Q: What are the two sequences?

A: The target is the copper resistance protein NlpE from Sphingomonas, possibly just one domain: MIRPGLMLAALLMAPAPAMAEPQGLPGHYYLSGMTEVGSELLLRGDGRYRWMLAYGALDLAVEGSWTRSGDMLTLVADPGTLAEDGMESIFARMVLRIEHDGALVPTENLRGAYRKAP

The starting binder is a nanobody: QVQLVESGGGLVQAGGSLRLSCAASGSISSIFKMGWYRQAPGKERELVAAIYFGGSVKYYADSVKGRFTISRDNAKNTVYLQMNSLKPEDTAVYYCAATVFLNTEPYWGQGTQVTVSS

The predicted pose of the binder on its target:
Amino acid sequence: MIRPGLMLAALLMAPAPAMAEPQGLPGHYYLSGMTEVGSELLLRGDGRYRWMLAYGALDLAVEGSWTRSGDMLTLVADPGTLAEDGMESIFARMVLRIEHDGALVPTENLRGAYRKAP
Amino acid sequence: QVQLVESGGGLVQAGGSLRLSCAASGSISSIFKMGWYRQAPGKERELVAAIYFGGSVKYYADSVKGRFTISRDNAKNTVYLQMNSLKPEDTAVYYCAATVFLNTEPYWGQGTQVTVSS
């Protein structure tokens, strides 16, 4: 009753991408719902992100890695890339809630929502 | 790699109007923000108005609110500054600036003189 199965070897060899390619998340997002603040968030399929914010003459830029756990998206800046006393340090770690419609809603420090371009 | 060409400056009497234009060319695919700065003799350069790519979000300095309007023609990568009810205090060299995604150092135009006589 014992059958040698090639399926067991194939299952054990299944690759899991280290950076995980989350479905539907990668893309270029634009902040809406704030006056006088412009911001863009690029989520790459390789687990990298790039983020920029402008408020008047202030311009901030952060890049690093993102991960997803359930409906929460976490962005972590690359170590040692932010001035410790700069405004960018406020955004060294960002947590956003993933809404059912695909919007990314910051949980602190910003209001509004990031949405892909129409 | 982004080139900016301003036009529309000149001499105008107080109460008059001028429209500035700034055409962007070169590596323009990732322009994040475009805007206008001005610098009067003996003063620091100041942001007058800005428009953020990917939204309808605009910024105006308090000194120009209600008199100046920034707009962008995304198809031509051109921004405009409509300056109405001009005052002698608006006399300055006006510079177009563009910020590309993840580069907080702006690209600058050569400047155009605006002179408002009483």
């Amino acid at each position: 009753m014992i059958r040698p199965g090639l399926m067991l070897a194939a299952l054990l060899m299944a690759p899991a991408p280290a950076m995980a390619e989350p479905q539907g998340l990668p893309g270029h997002y634009y902040l809406s719902g704030m006056t006088e603040v412009g911001s863009e968030l690029l989520l790459r399929g390789d687990g990298r992100y790039r983020w920029m914010l402008a408020y008047g003459a202030l311009d901030l830029a952060v890049e690093g890695s993102w991960t997803r756990s359930g409906d929460m998206l976490t962005l972590v800046a690359d170590p040692g890339t932010l001035a410790e006393d700069g405004m960018e340090s406020i955004f060294a770690r960002m947590v956003l809630r993933i809404e059912h419609d695909g919007a990314l809603v910051p949980t602190e420090n910003l209001r509004g929502a990031y949405r892909k371009a129409p | 790699q982004v080139q900016l060409v301003e036009s529309g400056g000149g001499l105008v009497q107080a109460g008059g109007s001028l429209r500035l234009s700034c055409a962007a060319s070169g590596s323009i695919s990732s322009i994040f923000k475009m805007g206008w700065y001005r610098q009067a003799p003996g003063k620091e350069r100041e942001l007058v108005a800005a428009i953020y790519f990917g939204g309808s979000v605009k910024y105006y300095a308090d000194s120009v609110k209600g008199r100046f309007t920034i707009s962008r023609d995304n198809a031509k990568n051109t921004v405009y500054l409509q300056m109405n009810s001009l005052k002698p205090e608006d006399t300055a060299v006006y510079y177009c600036a563009a910020t590309v995604f993840l580069n907080t150092e702006p690209y600058w135009g050569q400047g155009t003189q605006v002179t408002v006589s009483s």

Q: Where does it sit?

A: On strands carrying target H28, G38 to L42, R50 to Y55 and D59, and on the loops around target E36 and G56. Numbering is sequential along each chain, with no antibody scheme. All structures and outcomes here are a model's predictions, plausible but unverified by experiment.

Q: Each variant makes substitutions in the parent, the best binder so far. What about F101Y and L102E in CDR3? F101 lies against target H28, E40, L42, R50 and M52, and L102 against R50.

A: This variant is predicted to bind much more weakly, with no reliable pose. The added hydroxyl or charge may suit this patch poorly.

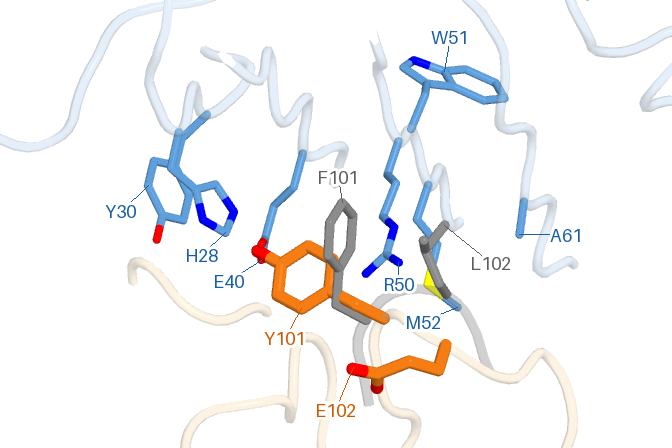
F101Y and L102E near target E40, R50 and M52, with old side chains gray, new ones orange and target residues blue. Dashes in these pictures mark polar contacts in a single prediction; the discussion ignores those that don't recur across predictions.

Q: Take I31Y, F32H and K33L in CDR1, with Y52I in CDR2. I31 has no steady contact. F32 covers target G38 to E40 and M52 to A54, K33 forms a salt bridge with target D59, and Y52 hydrogen-bonds to the backbone of target E36 and G56.

A: It is far inferior by the score, and its placement is uncertain. Disturbing an aromatic contact, a charge pair and hydrogen bonds together is probably too much.

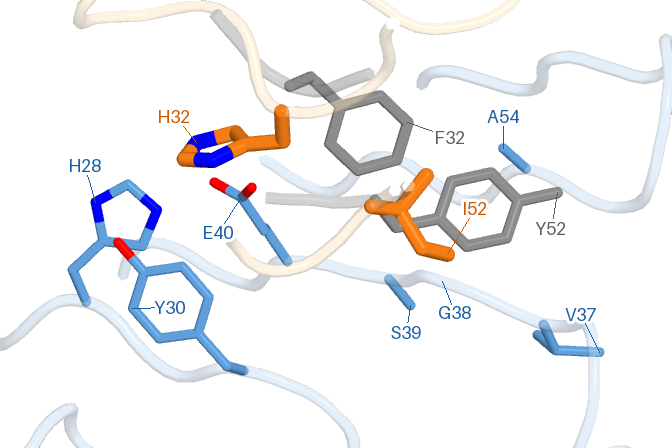
F32H and Y52I near target G38, E40 and A54.

Q: And Y52I with V57F? Y52 also rests on target V37, G38 and A54, while V57 in CDR2 touches target E36 and V37.

A: The modelled interface deteriorates sharply. I52 keeps only target G38 and A54, and although F57 adds target T35, binder K33 and Y59 lose contacts. The changed shapes may unseat those residues.

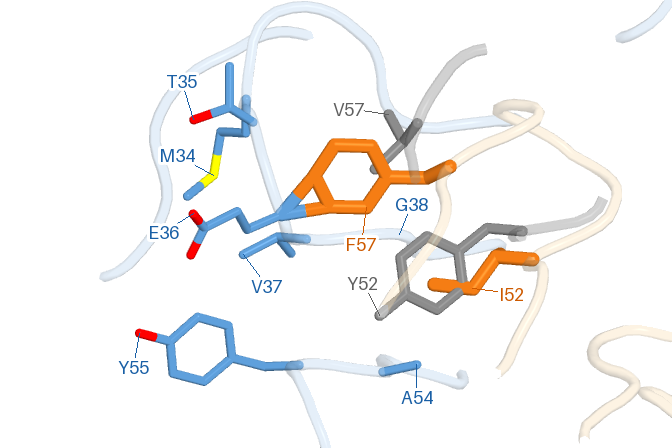
Y52I and V57F with target T35, E36, G38 and A54.

Q: What of F32W, Y52R, F101V and N103Y? Three contacting aromatics change, plus N103, which grazes target M52.

A: The set is predicted to impair binding severely, and no dependable pose emerges. The original rings may provide a fit that these replacements cannot.

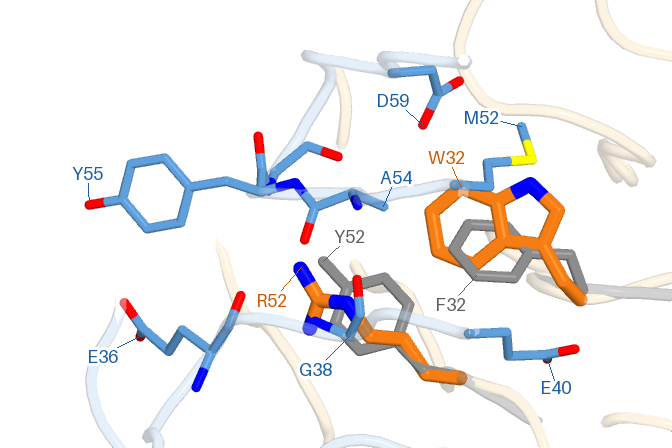
F32W and Y52R near target E36, G38 and M52.

Q: How about I31V, G54T, V57A and N103F? I31 lacks a steady partner, G54 and N103 skim target Y30 and M52 respectively, and V57 meets the target's E36 loop.

A: By the score it is much inferior, with no settled pose. Contacts explain little, though losing glycine could strain CDR2.

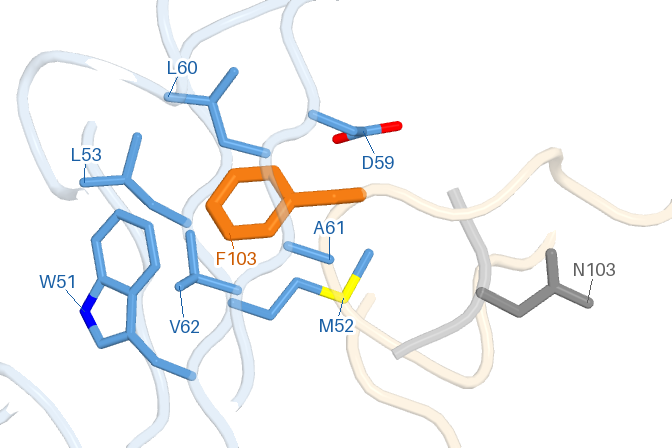
N103F near target M52, D59 and A61.

Q: What happens with F53M and V57P in CDR2? F53 has no lasting contact, and V57 sits on target E36 and V37.

A: Predicted binding is about unchanged, so the parent stays. M53 finds no partner, P57 adds target T35, and binder K58 gains a backbone hydrogen bond to T35. Extra contacts need not bring a gain.

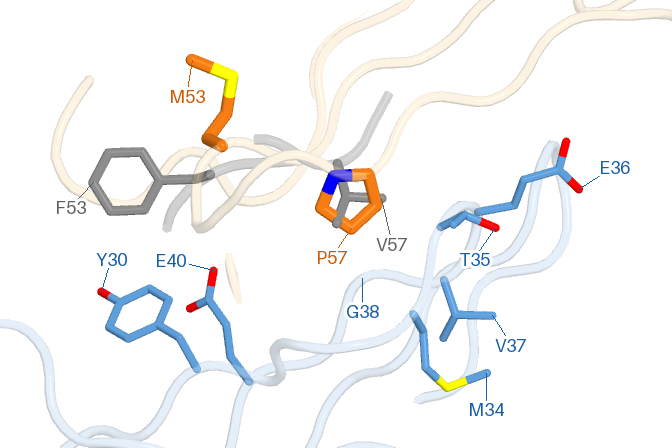
V57P and F53M near target T35, E36 and V37.

Q: And M34V with Y52F? Binder M34 in CDR1 has no steady contact, while Y52 has its two hydrogen bonds to the target backbone.

A: This pair is predicted to bind more tightly and becomes the parent. F52 stays on target G38 and A54 without those bonds, and V34 makes no steady contact. Binder K33 and L47 each lose a contact too. A plain ring may suit this small-residue surface, or V34 may help internally; the two are not separated.

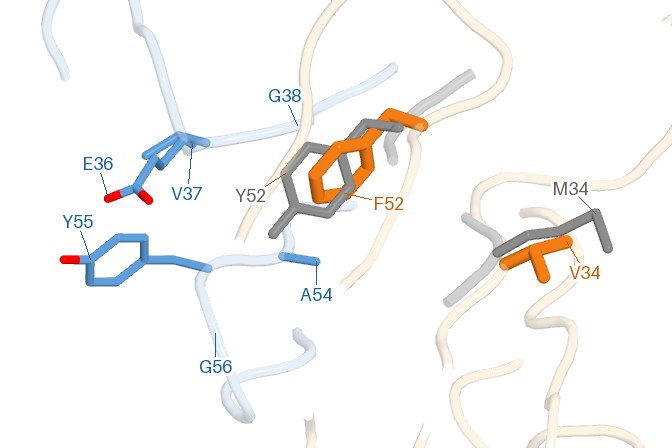
Y52F and M34V, with target G38, A54 and G56.

Q: What about T99L and T104S in CDR3? Both threonines touch target M52, and T104 also meets target D59.

A: The modelled interface deteriorates greatly. L99 only brushes target D59, S104 has no stable partner, and binder F101 and L102 lose contacts. Leucine's bulk may displace the loop.

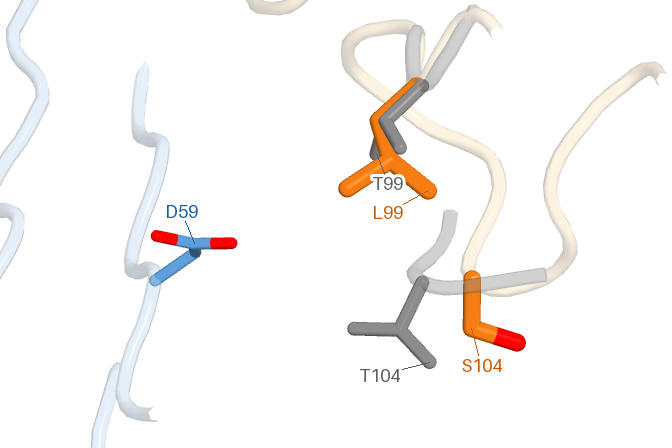
T104S and T99L near target D59.

Q: Suppose T104S comes with Y59F instead? Binder Y59 in CDR2 rests on target E36 and G56.

A: That is predicted to impair binding badly, leaving no trustworthy pose. The tyrosine hydroxyl may matter, though it is not removed alone.

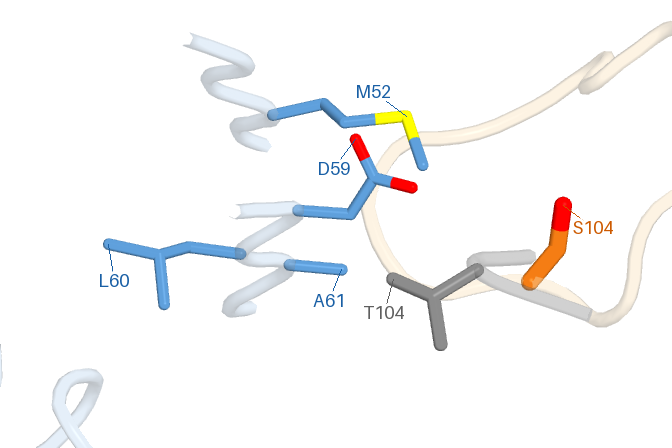
T104S near target M52 and D59.

Q: And T104S with P106Y, where the CDR3 proline has no steady contact?

A: It is level with the parent by the score and is not kept. S104 hydrogen-bonds to target R50 and Y106 to target D59, and the backbones of binder F101 and L102 also bond to R50. Lost packing by binder T99 and L102 may offset this. Evidently serine at 104 can be tolerated.

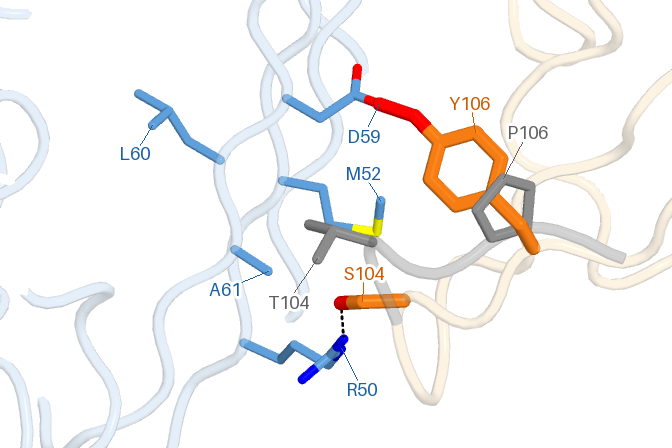
T104S and P106Y with target R50 and D59.

Q: What do F52Y, F53L, N103T and T104G do? F52 lies on target G38 and A54, F53 has no regular partner, N103 grazes target M52, and T104 touches target M52 and D59.

A: The variant is predicted to bind more weakly. It takes a different pose, with Y52 bonding to target E63, L53 on target M52 and the T103 backbone bonding to target R50. These contacts apparently fail to replace the old ones.

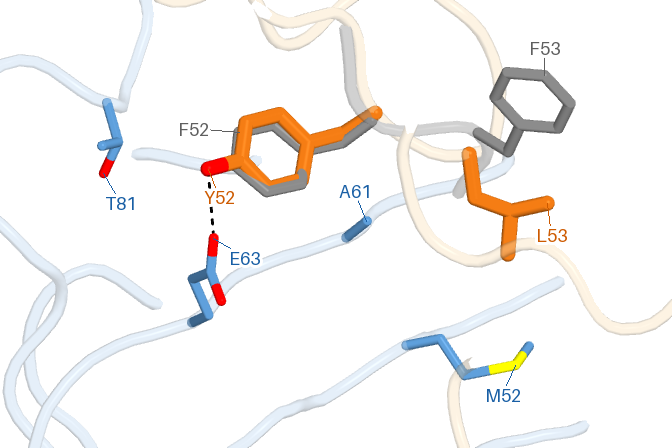
F52Y and F53L with target M52, A61 and E63.

Q: Consider K33T, V100A, F101L and T104I. K33 pairs with target D59, V100 skims target M52, F101 spans its patch, now including target W51, and T104 meets target M52 and D59.

A: The result is far inferior by the score, with no convincing pose. Losing the salt bridge and the ring are both plausible causes.

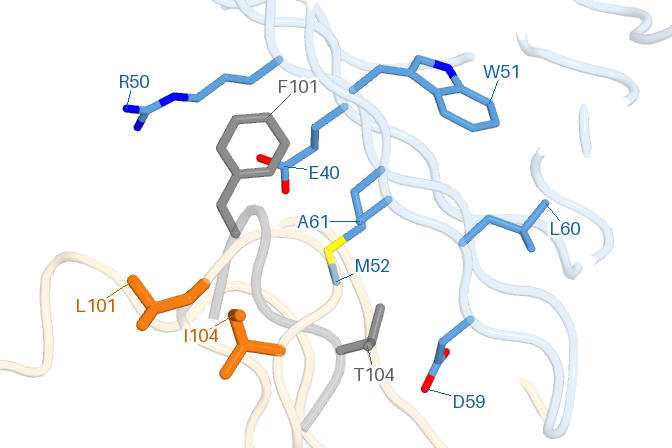
F101L and T104I near target R50, M52 and D59.

Q: What about F52N and F101Y, replacing the phenylalanines on target A54 and beside target L42?

A: Predicted binding is much weaker, and the pose is unresolved. Both substitutions add polar groups where nonpolar rings packed, which could cost burial.

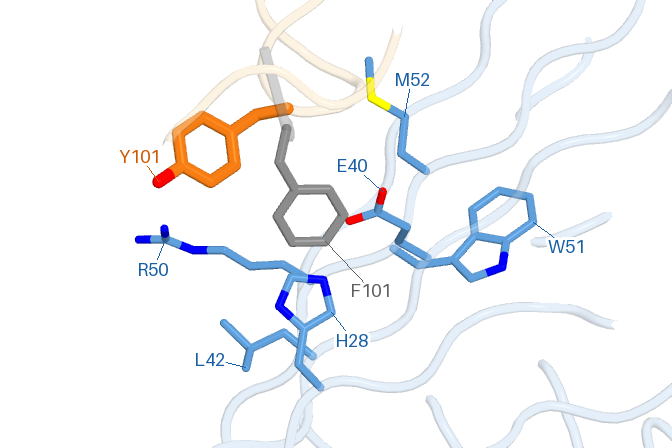
F101Y near target H28, L42 and M52.

Q: And F52Y with L102D? F52 covers target G38 and A54, and L102 leans on target R50.

A: The modelled interface deteriorates markedly. The binder shifts, putting Y52 on target E63 and T81, and D102 on target H28. An acid might seem a natural partner for R50, but that pairing does not appear.

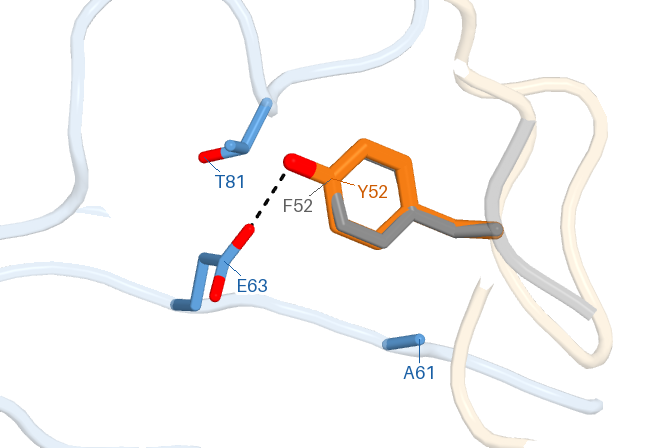
F52Y with target A61, E63 and T81.

Q: How do F32I, T99W, F101D and T104Q fare? All four original residues touch target M52, and both phenylalanines reach well beyond it.

A: They are predicted to impair binding heavily. In an altered pose, I32 touches target A61 and the other three hold nothing steadily. The nonpolar cover over target M52 may be needed to position the binder.

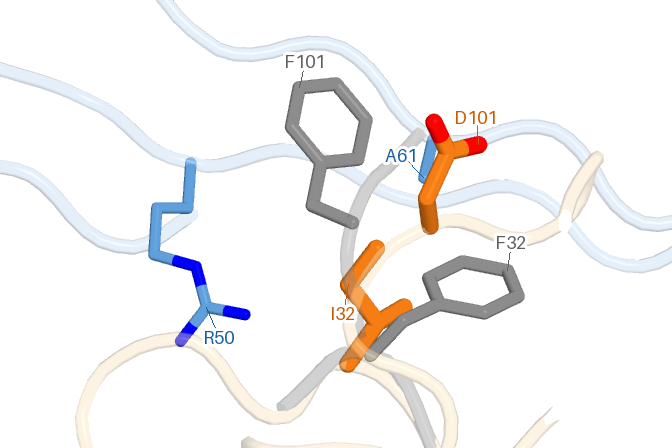
F32I and F101D near target R50 and A61.

Q: What about G55T, N103T, T104S and P106Y? G55 in CDR2 and P106 have no steady contacts, N103 grazes target M52, and T104 rests on target M52 and D59.

A: This variant is far superior by the score and becomes the parent. T55 meets target Y30, T103 brushes target R50, S104 hydrogen-bonds to R50, and Y106 to target D59. Binder F101 and Y60 gain backbone bonds to target R50 and E36 respectively. Since T104S with P106Y was neutral, the gain likely needs one or both new threonines, perhaps in concert with that pair.

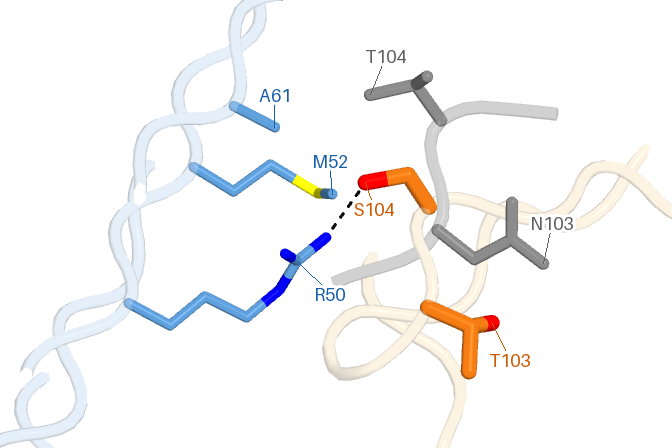
T104S and N103T with target R50, M52 and A61.

Q: Now F52L, Y59F, F101V and S104G? F52 touches target V37, G38 and A54, Y59 touches target E36, Y55 and G56, F101 fills its patch, and S104 bonds to target R50.

A: The modelled interface deteriorates substantially. L52 loses target V37, F59 keeps only target G56, V101 packs only against target M52, and G104 loses the hydrogen bond. Smaller side chains probably leave too much uncovered.

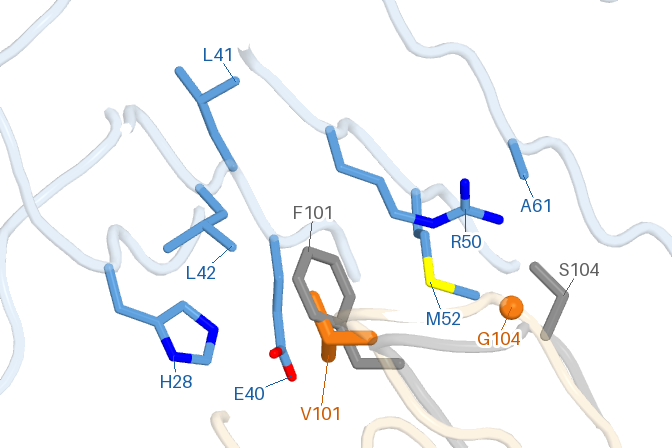
F101V and S104G near target L42, R50 and M52.

Q: And T55D with S104G, changing the residues that meet target Y30 and R50?

A: It is predicted to bind more weakly. D55 barely reaches target L31 and S32, G104 only grazes target R50 and M52, and binder Y60 and T99 lose contacts. Giving up either the Y30 packing or the serine's bond could explain it.

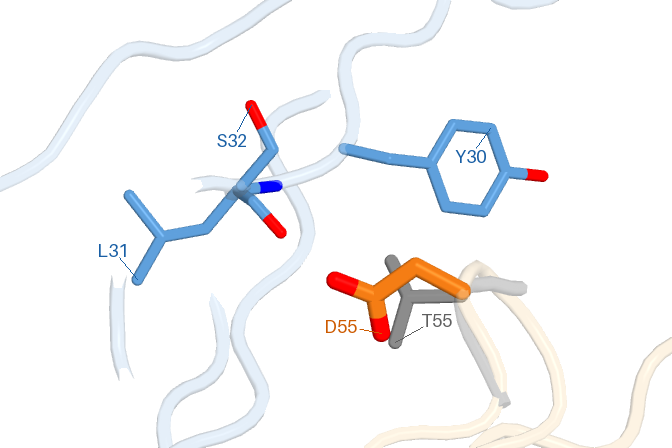
T55D near target Y30, L31 and S32.

Q: What of F32L, Y59I, T103S and Y106R? F32 spans two target strands, Y59 lies on target E36, Y55 and G56, T103 brushes target R50, and Y106 bonds to target D59.

A: The score rates it far inferior, and no clear pose is found. Removing three rings probably costs more than arginine could recover near target D59.

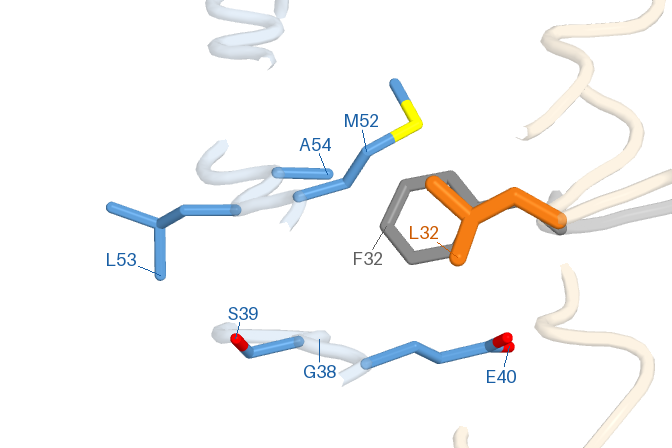
F32L near target G38, E40, M52 and A54.

Q: Which design is best overall?

A: The one carrying M34V, Y52F, G55T, N103T, T104S and P106Y. It has a confidently modelled interface and is predicted to bind far more tightly than the start: QVQLVESGGGLVQAGGSLRLSCAASGSISSIFKVGWYRQAPGKERELVAAIFFGTSVKYYADSVKGRFTISRDNAKNTVYLQMNSLKPEDTAVYYCAATVFLTSEYYWGQGTQVTVSS

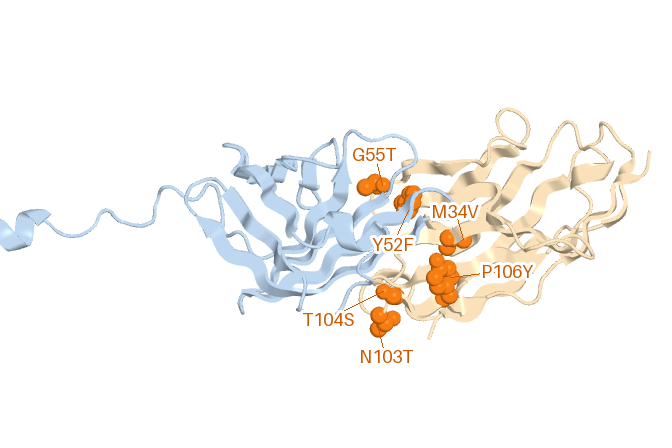
The final complex, with the target pale blue, the binder pale orange and side chains changed from the start as orange spheres.

Q: So what does this target want?

A: The predictions favor three binder phenylalanines on the strands: F32 across target G38 to E40 and M52 to A54, F52 on target V37, G38 and A54, and F101 among target H28, E40, L42, R50 and M52. Binder Y59 covers the target loops, and small T99 fits against target M52.

Around these, they favor polar partners: binder K33 and Y106 for target D59, K65 for target E36, and S104 with the CDR3 backbone for target R50. Threonines at binder 55 and 103 belong to the best combination, with T55 on target Y30.

They argue against replacing the rings at binder 32, 59 and 101, or putting anything but phenylalanine at 52. Acids at 55 or 102, bulk at 99 and glycine at 104 also appear only in inferior variants. Because substitutions always come in groups, these preferences for individual positions remain inferences.